# Side-chain preferences of a nanobody against a Janibacter anti-sigma factor antagonist

A single loop glycine stood out in the otherwise helical site on the target, an anti-sigma factor antagonist from Janibacter. The helices presented aliphatic side chains alongside lysines and arginines. All structures and outcomes described here were computed, and none was measured.

Target sequence: MALTISTSNSNGAVVVHCTGEIDVSTASQLRDAVQQVILGGSRSVAIDMTGVSFMDSTGLGVVVGRLKTLRREGGTLTIAATAERVRRVFEITGLDKVFVLYRDPADAARAAAETTG

Starting nanobody (VHH): QWQLVESGGGLVQAGGSLRLSCTASGFGPDIFYIGWYRQTAGNEREWVAFIIENGNINYADSVKGRFTISRDNAKNTVYLQMNSLKPEDTAVYYCAAMDFDNDILTMYWGQGTPVTVSS

Backbone model:
């Protein structure tokens, strides 16, 4: 159960690309990657989970924590995800009403940049 | 320690109304959301309505326009006003809170209050 993370700039946002599984053993890698982007000054952030096959509540907690941090700074966090079991984690908690879930990372990035004021 | 105490369930005819109450105590300031789930026999709990920490309110599509969630901060109580009830609303209704502390999400549940809507 490995997680690989890289970052890029797309459509005015920083995109954090995730591939693998997000669980108790890997969630800190996601937290740290997004936190470094925030500390670097970025306020429009998209998390690309289209390469993620599994996510649990530990991963969900990281995502909520990063959203709260960005909101304090006037920033925006959006998500792209395609695996239905990953999208369901947001849906069963109602957090798909808090995070707009895109299927295309470029759309998530554009939305994050357009929303950040 | 924390508590979530529901009340207000019962038997009602289709088209009728019920008001559920949930009194919360012992939670810190980091509650991310509070609201209501429901569960029918043999199925998973599904969310119904919740209030997010920033005050925004969300409803499941199946209850929009019929149910209203509200909060009385003085009584530390969350309400679910259920109007135009249908037999498919029959379920055990649970008060739920999502607590958030240092990136750890924890769901807390009340014991549930049964609602039966007869045709």
């Amino acid at each position: 159960m490995a997680l690989t993370i890289s970052t890029s700039n797309s459509n005015g946002a920083v995109v954090v690309h995730c591939t693998g599984e997000i669980d108790v053993s890997t969630a800190s890698q996601l937290r740290d990657a997004v936190q470094q982007v925030i500390l670097g000054g970025s306020r429009s952030v998209a998390i690309d989970m289209t390469g993620v096959s599994f996510m649990d509540s530990t991963g969900l907690g990281v995502v909520v924590g990063r959203l709260k941090t960005l909101r304090r700074e006037g920033g925006t966090l959006t998500i792209a995800a395609t695996a239905e079991r990953v999208r369901r984690v947001f849906e069963i908690t109602g957090l798909d009403k808090v995070f707009v879930l895109y299927r295309d990372p470029a759309d998530a990035a554009r939305a994050a940049a357009e929303t950040t004021g | 320690q924390w508590q979530l105490v529901e009340s207000g369930g019962g038997l009602v005819q289709a088209g009728g109304s019920l008001r559920l109450s949930c009194t919360a105590s012992g939670f810190g300031p980091d509650i991310f959301y509070i609201g209501w789930y429901r569960q029918t026999a043999g199925n998973e709990r599904e969310w119904v309505a919740f209030i997010i920490e920033n005050g925004n309110i969300n409803y499941a599509d199946s209850v929009k326009g019929r149910f209203t969630i509200s909060r009385d901060n003085a009584k530390n109580t969350v309400y679910l006003q259920m109007n135009s009830l249908k037999p498919e609303d029959t379920a055990v209704y649970y008060c739920a809170a999502m607590d958030f502390d240092n990136d750890i999400l924890t769901m807390y549940w009340g014991q549930g209050t049964p609602v039966t809507v007869s045709s």

Numbering ran sequentially along each chain and followed no antibody scheme. At the start, the loop glycine, Gly94, lay against the binder's Trp47 and Phe50. Each variant was made by editing the best binder so far, called the reference.

## 1. Positions 30 and 53

Aspartate 30 to serine in CDR1 was paired with glutamate 53 to aspartate in CDR2. Asp30 had no lasting contact, while Glu53 formed a salt bridge with target Lys68. Modelling placed the variant above the starting design, and it became the reference.

Ser30 remained unengaged, but Asp53 bridged to both Lys68 and Arg71 of the target. The shorter acid may have sat better between these positive charges, although neither edit was tested alone.

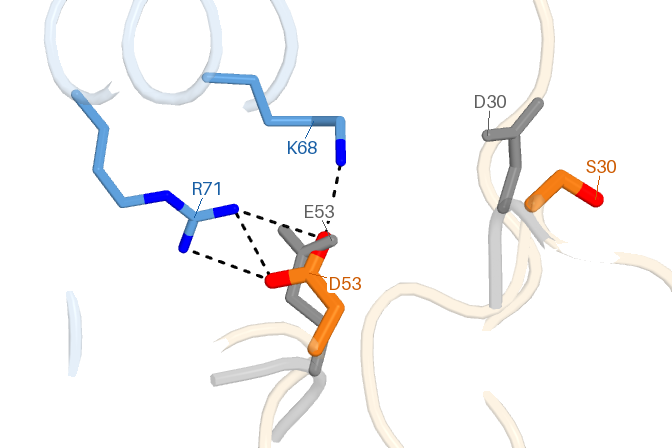
Glutamate 53 to aspartate and aspartate 30 to serine, with old side chains gray, new ones orange, and target Lys68 and Arg71 blue. In every panel, a dashed line is a polar contact in that particular model; the text follows the consensus of the predictions, so the two can differ.

## 2. Position 32

Phenylalanine 32 to arginine replaced a CDR1 ring that rested on target Val64, Lys68 and Leu95. The predicted consequence was much weaker binding, and Phe32 was kept.

The arginine variant could not be placed reliably on the target. A positive charge was probably ill suited to a nonpolar patch bordered by lysine.

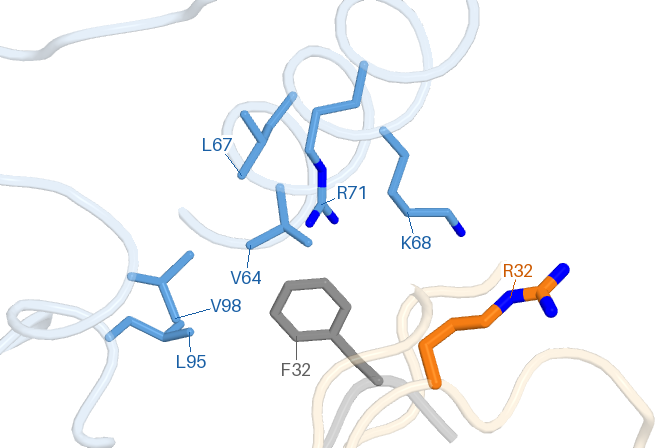
Phenylalanine 32 to arginine, with target Val64, Lys68 and Leu95.

## 3. Position 105

Leucine 105 to threonine shortened a CDR3 side chain lying against target Leu60, Gly61 and Val64. Computed binding fell far below that of the reference, which stood.

Thr105 only grazed target Ser57, Thr58 and Gly61, and the binder's Phe32 and Met98 both lost contact with target Leu95. A small polar residue apparently could not cover this surface, and neighbouring packing shifted as well.

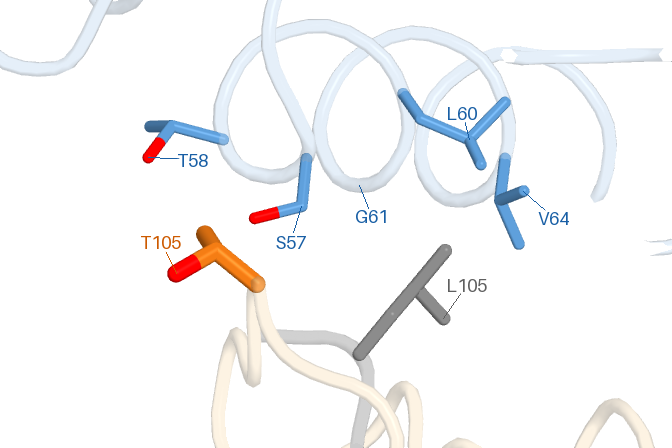
Leucine 105 to threonine, with target Ser57, Thr58, Leu60, Gly61 and Val64.

## 4. Positions 52 and 53

Isoleucine 52 to valine accompanied aspartate 53 to alanine. Ile52 had brushed target Arg71 and Val98, while Asp53 paired with Lys68 and Arg71. This variant was predicted to bind less tightly than the reference and was set aside.

Val52 still brushed target Val98, but Ala53 held no stable contact. The missing salt bridges were the likelier cause, though the edits were not separated.

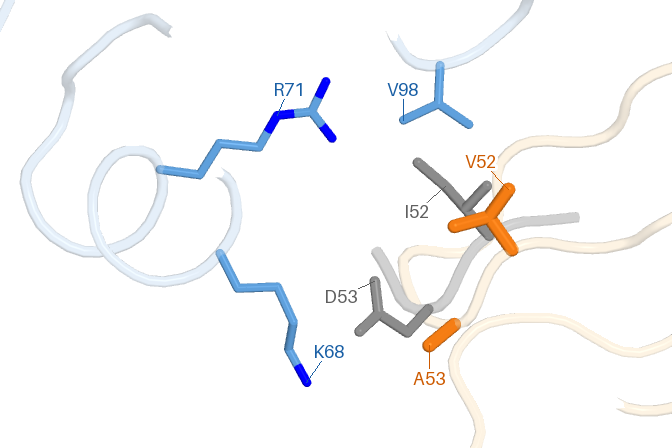
Aspartate 53 to alanine and isoleucine 52 to valine, with target Lys68, Arg71 and Val98.

## 5. Position 32

Phenylalanine 32 to leucine exchanged the ring on target Val64, Lys68 and Leu95 for an aliphatic group. The modelled affinity was lower than that of the reference, so Phe32 stayed.

Leu32 reached target Val64 and Leu95 but not Lys68, and the binder's Trp47 came away from target Gly94. Hydrophobicity alone seemed insufficient without the ring's size and shape.

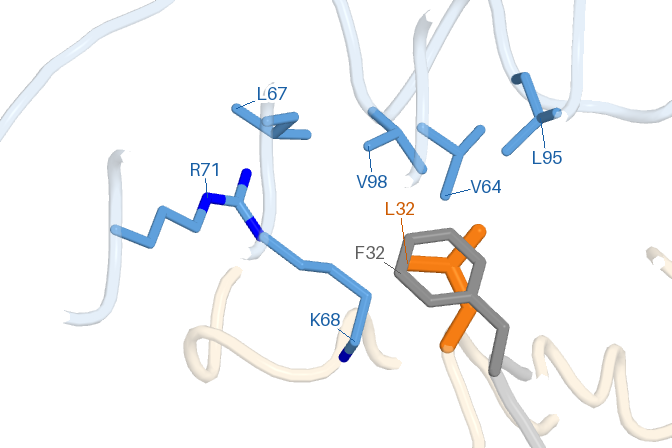
Phenylalanine 32 to leucine, with target Val64, Lys68 and Leu95.

## 6. Positions 58 and 105

Asparagine 58 to tyrosine in CDR2 was combined with leucine 105 to methionine. Asn58 had touched target Lys97, and Leu105 had covered Leu60, Gly61 and Val64. The prediction put this variant above the reference, and both edits were carried forward.

Tyr58 lay against target Lys97 and Val98, while Met105 retained only Leu60 and binder Asp53 lost its bridge to target Lys68. The broad aromatic face may have outweighed those losses, but the pairing left the credit uncertain.

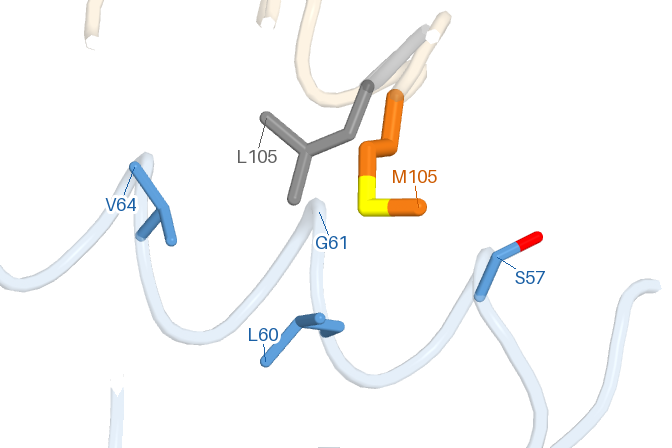
Leucine 105 to methionine, with target Leu60, Gly61 and Val64.

## 7. Position 100

Phenylalanine 100 to valine altered a CDR3 residue seated on target Gly61 and Val64. Predicted binding improved greatly, and the variant became the reference.

Val100 kept both contacts, and the binder's backbone formed hydrogen bonds to target Lys68 at positions 30 and 100. Binder Asp103 gained contact with target Gly65 and a backbone-to-backbone hydrogen bond with Val62. The smaller side chain probably let CDR3 settle closer to a helix face left flat by its glycines.

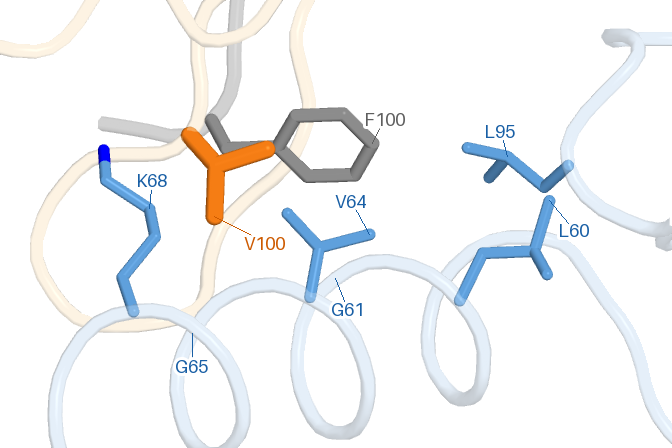
Phenylalanine 100 to valine, with target Gly61, Val64, Gly65 and Lys68.

## 8. Position 33

Tyrosine 33 to phenylalanine changed a CDR1 residue hydrogen-bonded to the backbone of target Thr93. Computed binding went down against the reference, and Tyr33 was retained.

Phe33 only skimmed target Thr93 and Leu95. Because the two side chains differ by just a hydroxyl, the lost hydrogen bond was the probable explanation.

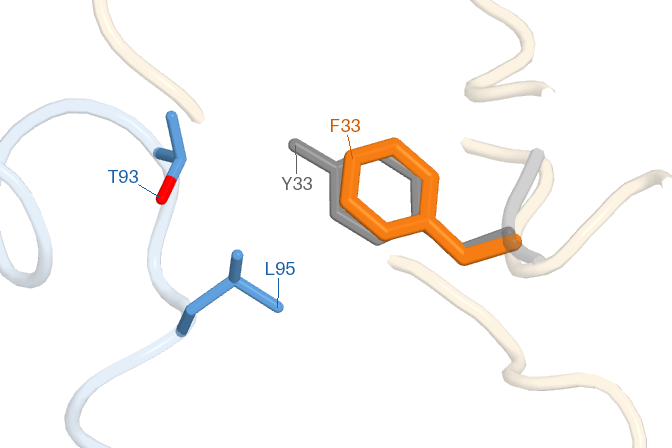
Tyrosine 33 to phenylalanine, with target Thr93 and Leu95.

## 9. Positions 32 and 105

Phenylalanine 32 to methionine came with methionine 105 to histidine. Phe32 now contacted target Val64, Leu67, Lys68 and Leu95, and Met105 touched Leu60. The variant was expected to bind far less tightly than the reference and was dropped.

Met32 kept only target Val64 and Lys68, while His105 moved onto Gly61 and Val62. The backbone hydrogen bonds of binder Val100 and Asp103 disappeared. Both edits withdrew packing from target leucines, so either could have contributed.

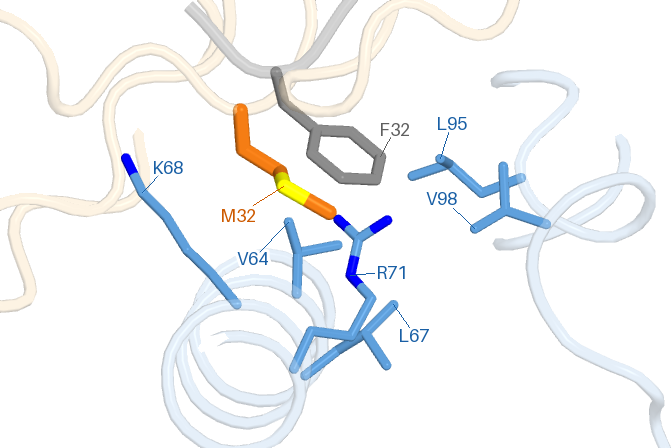
Phenylalanine 32 to methionine, with target Val64, Leu67, Lys68 and Leu95.

## 10. Positions 100 and 103

Valine 100 to serine was joined by aspartate 103 to phenylalanine. Val100 had engaged target Gly61, Val64 and Lys68. Asp103 had contacted target Arg31, Val62 and Gly65 and formed a salt bridge with Arg66. Modelling ranked the pair far below the reference, and neither edit was kept.

Ser100 touched only target Val64, and Phe103 only Arg31. Losing packing, backbone hydrogen bonds and a charge pair together presumably loosened CDR3.

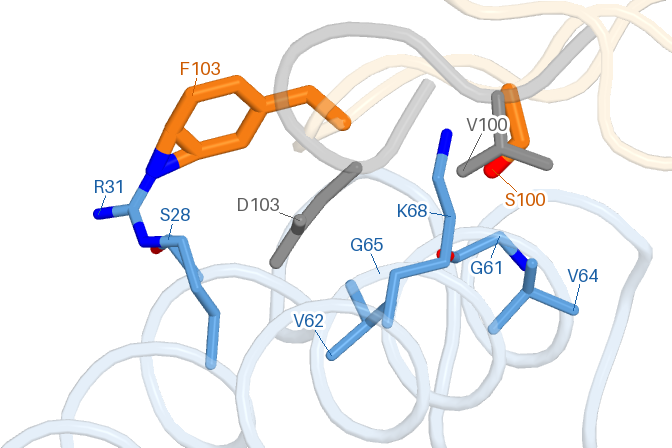
Aspartate 103 to phenylalanine and valine 100 to serine, with target Arg31, Val62 and Val64.

## 11. Position 50

Phenylalanine 50 to tyrosine added a hydroxyl to the CDR2 ring covering target Gly94 and Val98. Predicted binding held about steady, leaving the reference unchanged.

Tyr50 preserved both contacts and hydrogen-bonded to the backbone of target Gly94. That bond may merely have repaid the cost of stripping water from the hydroxyl.

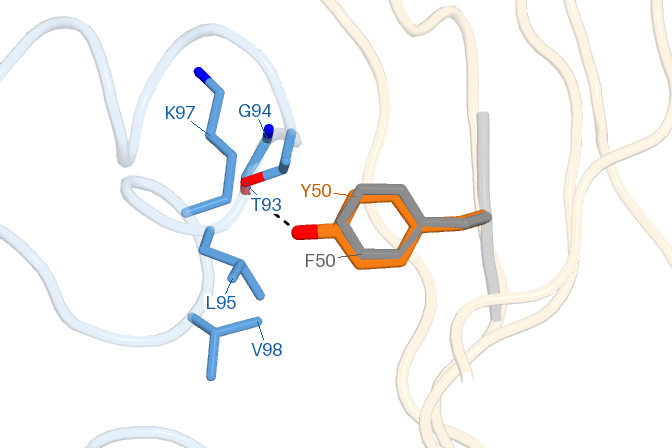
Phenylalanine 50 to tyrosine, with target Gly94 and Val98.

## 12. Position 100

Valine 100 to isoleucine enlarged the residue that sat on target Gly61 and Val64 and bonded through its backbone to Lys68. Computed binding was essentially flat, and Val100 remained.

Ile100 leaned on target Val64 and Lys68 and kept the hydrogen bond. The position appeared to accept either β-branched hydrophobic residue.

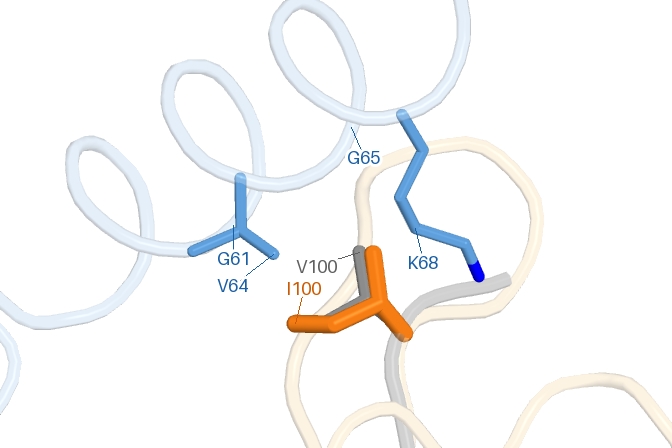
Valine 100 to isoleucine, with target Gly61, Val64 and Lys68.

## 13. Positions 53 and 103

Aspartate 53 to glutamine and aspartate 103 to glutamine neutralized the partners of target Arg71 and Arg66, respectively. The variant was predicted to bind less tightly than the reference and was not retained.

Gln53 scarcely reached target Lys68. Gln103 contacted target Arg31, Gly61 and Val62 and hydrogen-bonded to Arg66. Neutral amides seemed poorer partners for this basic surface, although each position's share was unresolved.

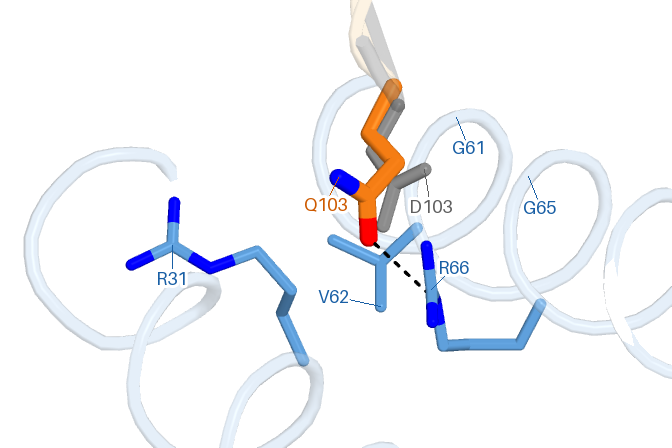
Aspartate 103 to glutamine, with target Arg31, Val62 and Arg66.

## 14. Positions 32 and 54

Phenylalanine 32 to aspartate was paired with asparagine 54 to aspartate in CDR2. Phe32 had spanned target Val64, Leu67, Lys68 and Leu95, whereas Asn54 merely brushed Arg71. The modelled affinity was much lower, and the reference stood.

Asp32 formed a salt bridge with target Lys68 but left the aliphatic residues, and binder Asp53 lost its bridge to target Arg71. Asp54 stayed peripheral. The new charge pair apparently could not make up for these losses.

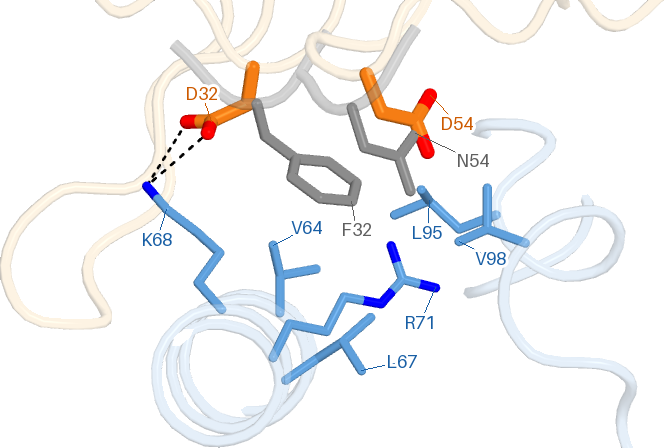
Phenylalanine 32 to aspartate and asparagine 54 to aspartate, with target Val64, Lys68 and Arg71.

## 15. Positions 32 and 50

Phenylalanine 32 to glutamate and phenylalanine 50 to histidine replaced one ring on the target's patch around Val64 and another on its Gly94 and Val98. The calculation placed this variant far below the reference, so both phenylalanines stayed.

Glu32 bridged to target Arg71 but lost Leu67 and Leu95, and His50 lost Val98. Binder Trp47 also gave up its hydrogen bond to the backbone of target Glu91. Polar replacements plausibly covered these nonpolar surfaces too poorly.

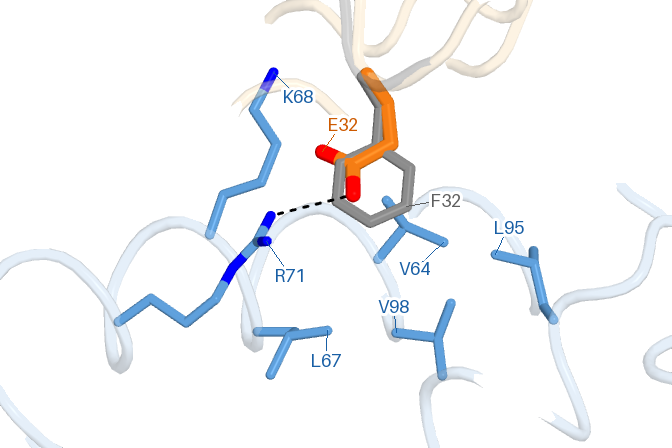
Phenylalanine 32 to glutamate, with target Val64, Leu67, Arg71 and Leu95.

## 16. Positions 30 and 33

Serine 30 to proline accompanied tyrosine 33 to arginine. The backbone of Ser30 had hydrogen-bonded to target Lys68, and Tyr33 to the backbone of target Thr93. Predicted binding worsened sharply, and both edits were discarded.

Arg33 preserved its bond, but Pro30 only grazed target Lys68, and binder Met98 and Val100 lost packing on target Thr93 and Gly61, respectively. Proline's rigidity, arginine's charge or both may have unsettled the fit.

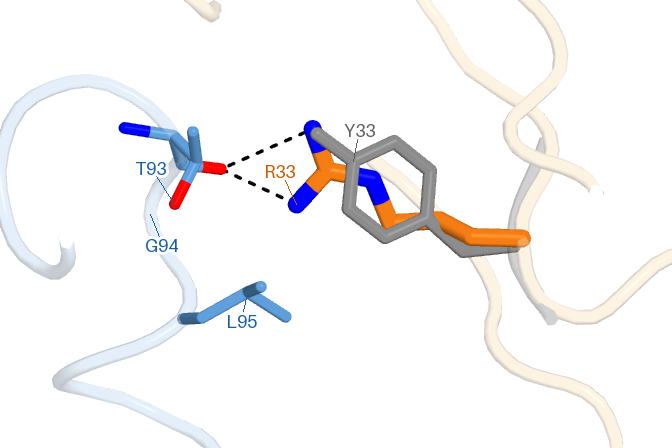
Tyrosine 33 to arginine, with target Thr93, Gly94 and Leu95.

## 17. Positions 32 and 100

Phenylalanine 32 to tryptophan and valine 100 to glutamine altered two residues whose contacts both included target Val64 and Lys68. Computed binding dropped steeply, leaving the reference in place.

Trp32 touched target Val64 and Leu95 but lost Leu67 and Lys68, while Gln100 made only glancing contact with Lys68. New framework contacts with target Ile92 and Thr93 did not compensate. Added bulk at either position may have held the binder off the helix.

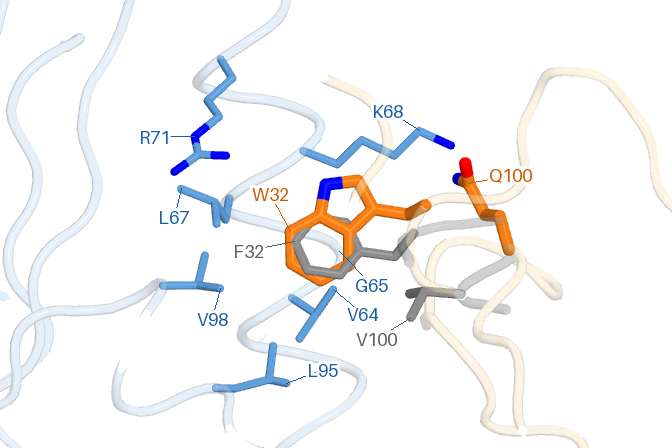
Phenylalanine 32 to tryptophan and valine 100 to glutamine, with target Val64, Leu67 and Lys68.

## 18. Positions 105 and 106

Methionine 105 to leucine came with threonine 106 to serine. Met105 had rested on target Leu60, and Thr106 had no persistent contact. The variant was expected to bind about as tightly as the reference, which was retained.

Leu105 covered target Leu60 and Gly61, and Ser106 remained free. Leucine and methionine seemed interchangeable, which pointed indirectly to Tyr58 as the source of the gain in variant 6.

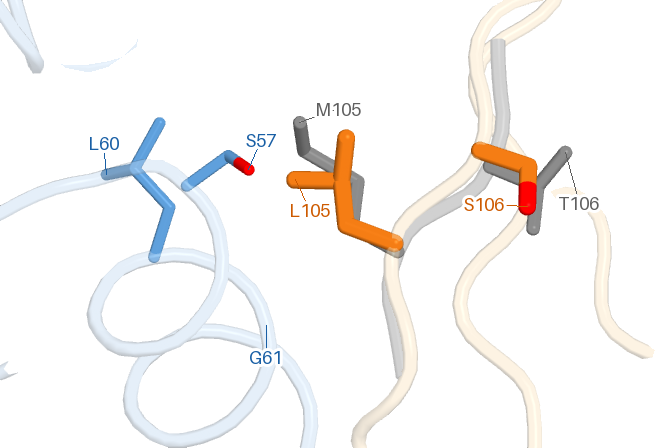
Methionine 105 to leucine and threonine 106 to serine, with target Ser57, Leu60 and Gly61.

## The design and its interface

Variant 7 was the best overall, with a confidently modelled interface and predicted binding far above that of the start. It carried the edited residues Ser30, Asp53, Tyr58, Val100 and Met105.

Final sequence: QWQLVESGGGLVQAGGSLRLSCTASGFGPSIFYIGWYRQTAGNEREWVAFIIDNGNIYYADSVKGRFTISRDNAKNTVYLQMNSLKPEDTAVYYCAAMDVDNDIMTMYWGQGTPVTVSS

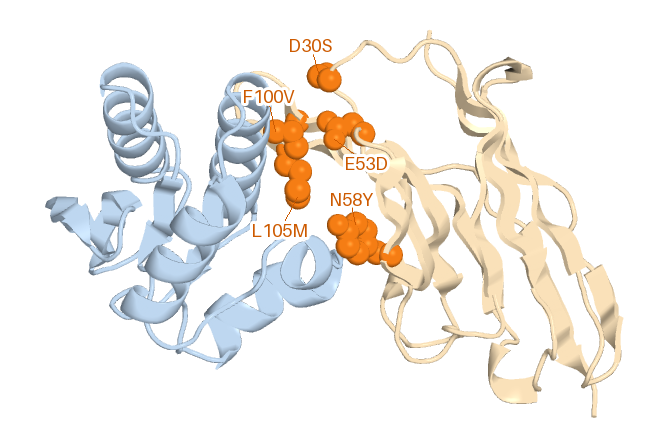
The whole final complex, with the target pale blue, the binder pale orange and side chains that differ from the start as orange spheres.

The predictions favored a closely fitted hydrophobic centre. Binder position 32 did best as phenylalanine, against target Val64, Leu67, Lys68 and Leu95. Position 100 suited valine or isoleucine on target Val64, and position 105 leucine or methionine on target Leu60. Aromatic binder residues covered the target's Gly94, Lys97 and Val98: Trp47, phenylalanine or tyrosine at 50, and Tyr58.

Around this centre, the predictions favored the Tyr33 hydroxyl for the backbone of target Thr93, and aspartates at 53 and 103 for target Arg71 and Arg66. They disfavored arginine or leucine at 32, phenylalanine at 100 and threonine at 105. Paired edits argued, less directly, against polar residues at 100, removal of those aspartates, and trading the packing at 32 for a salt bridge.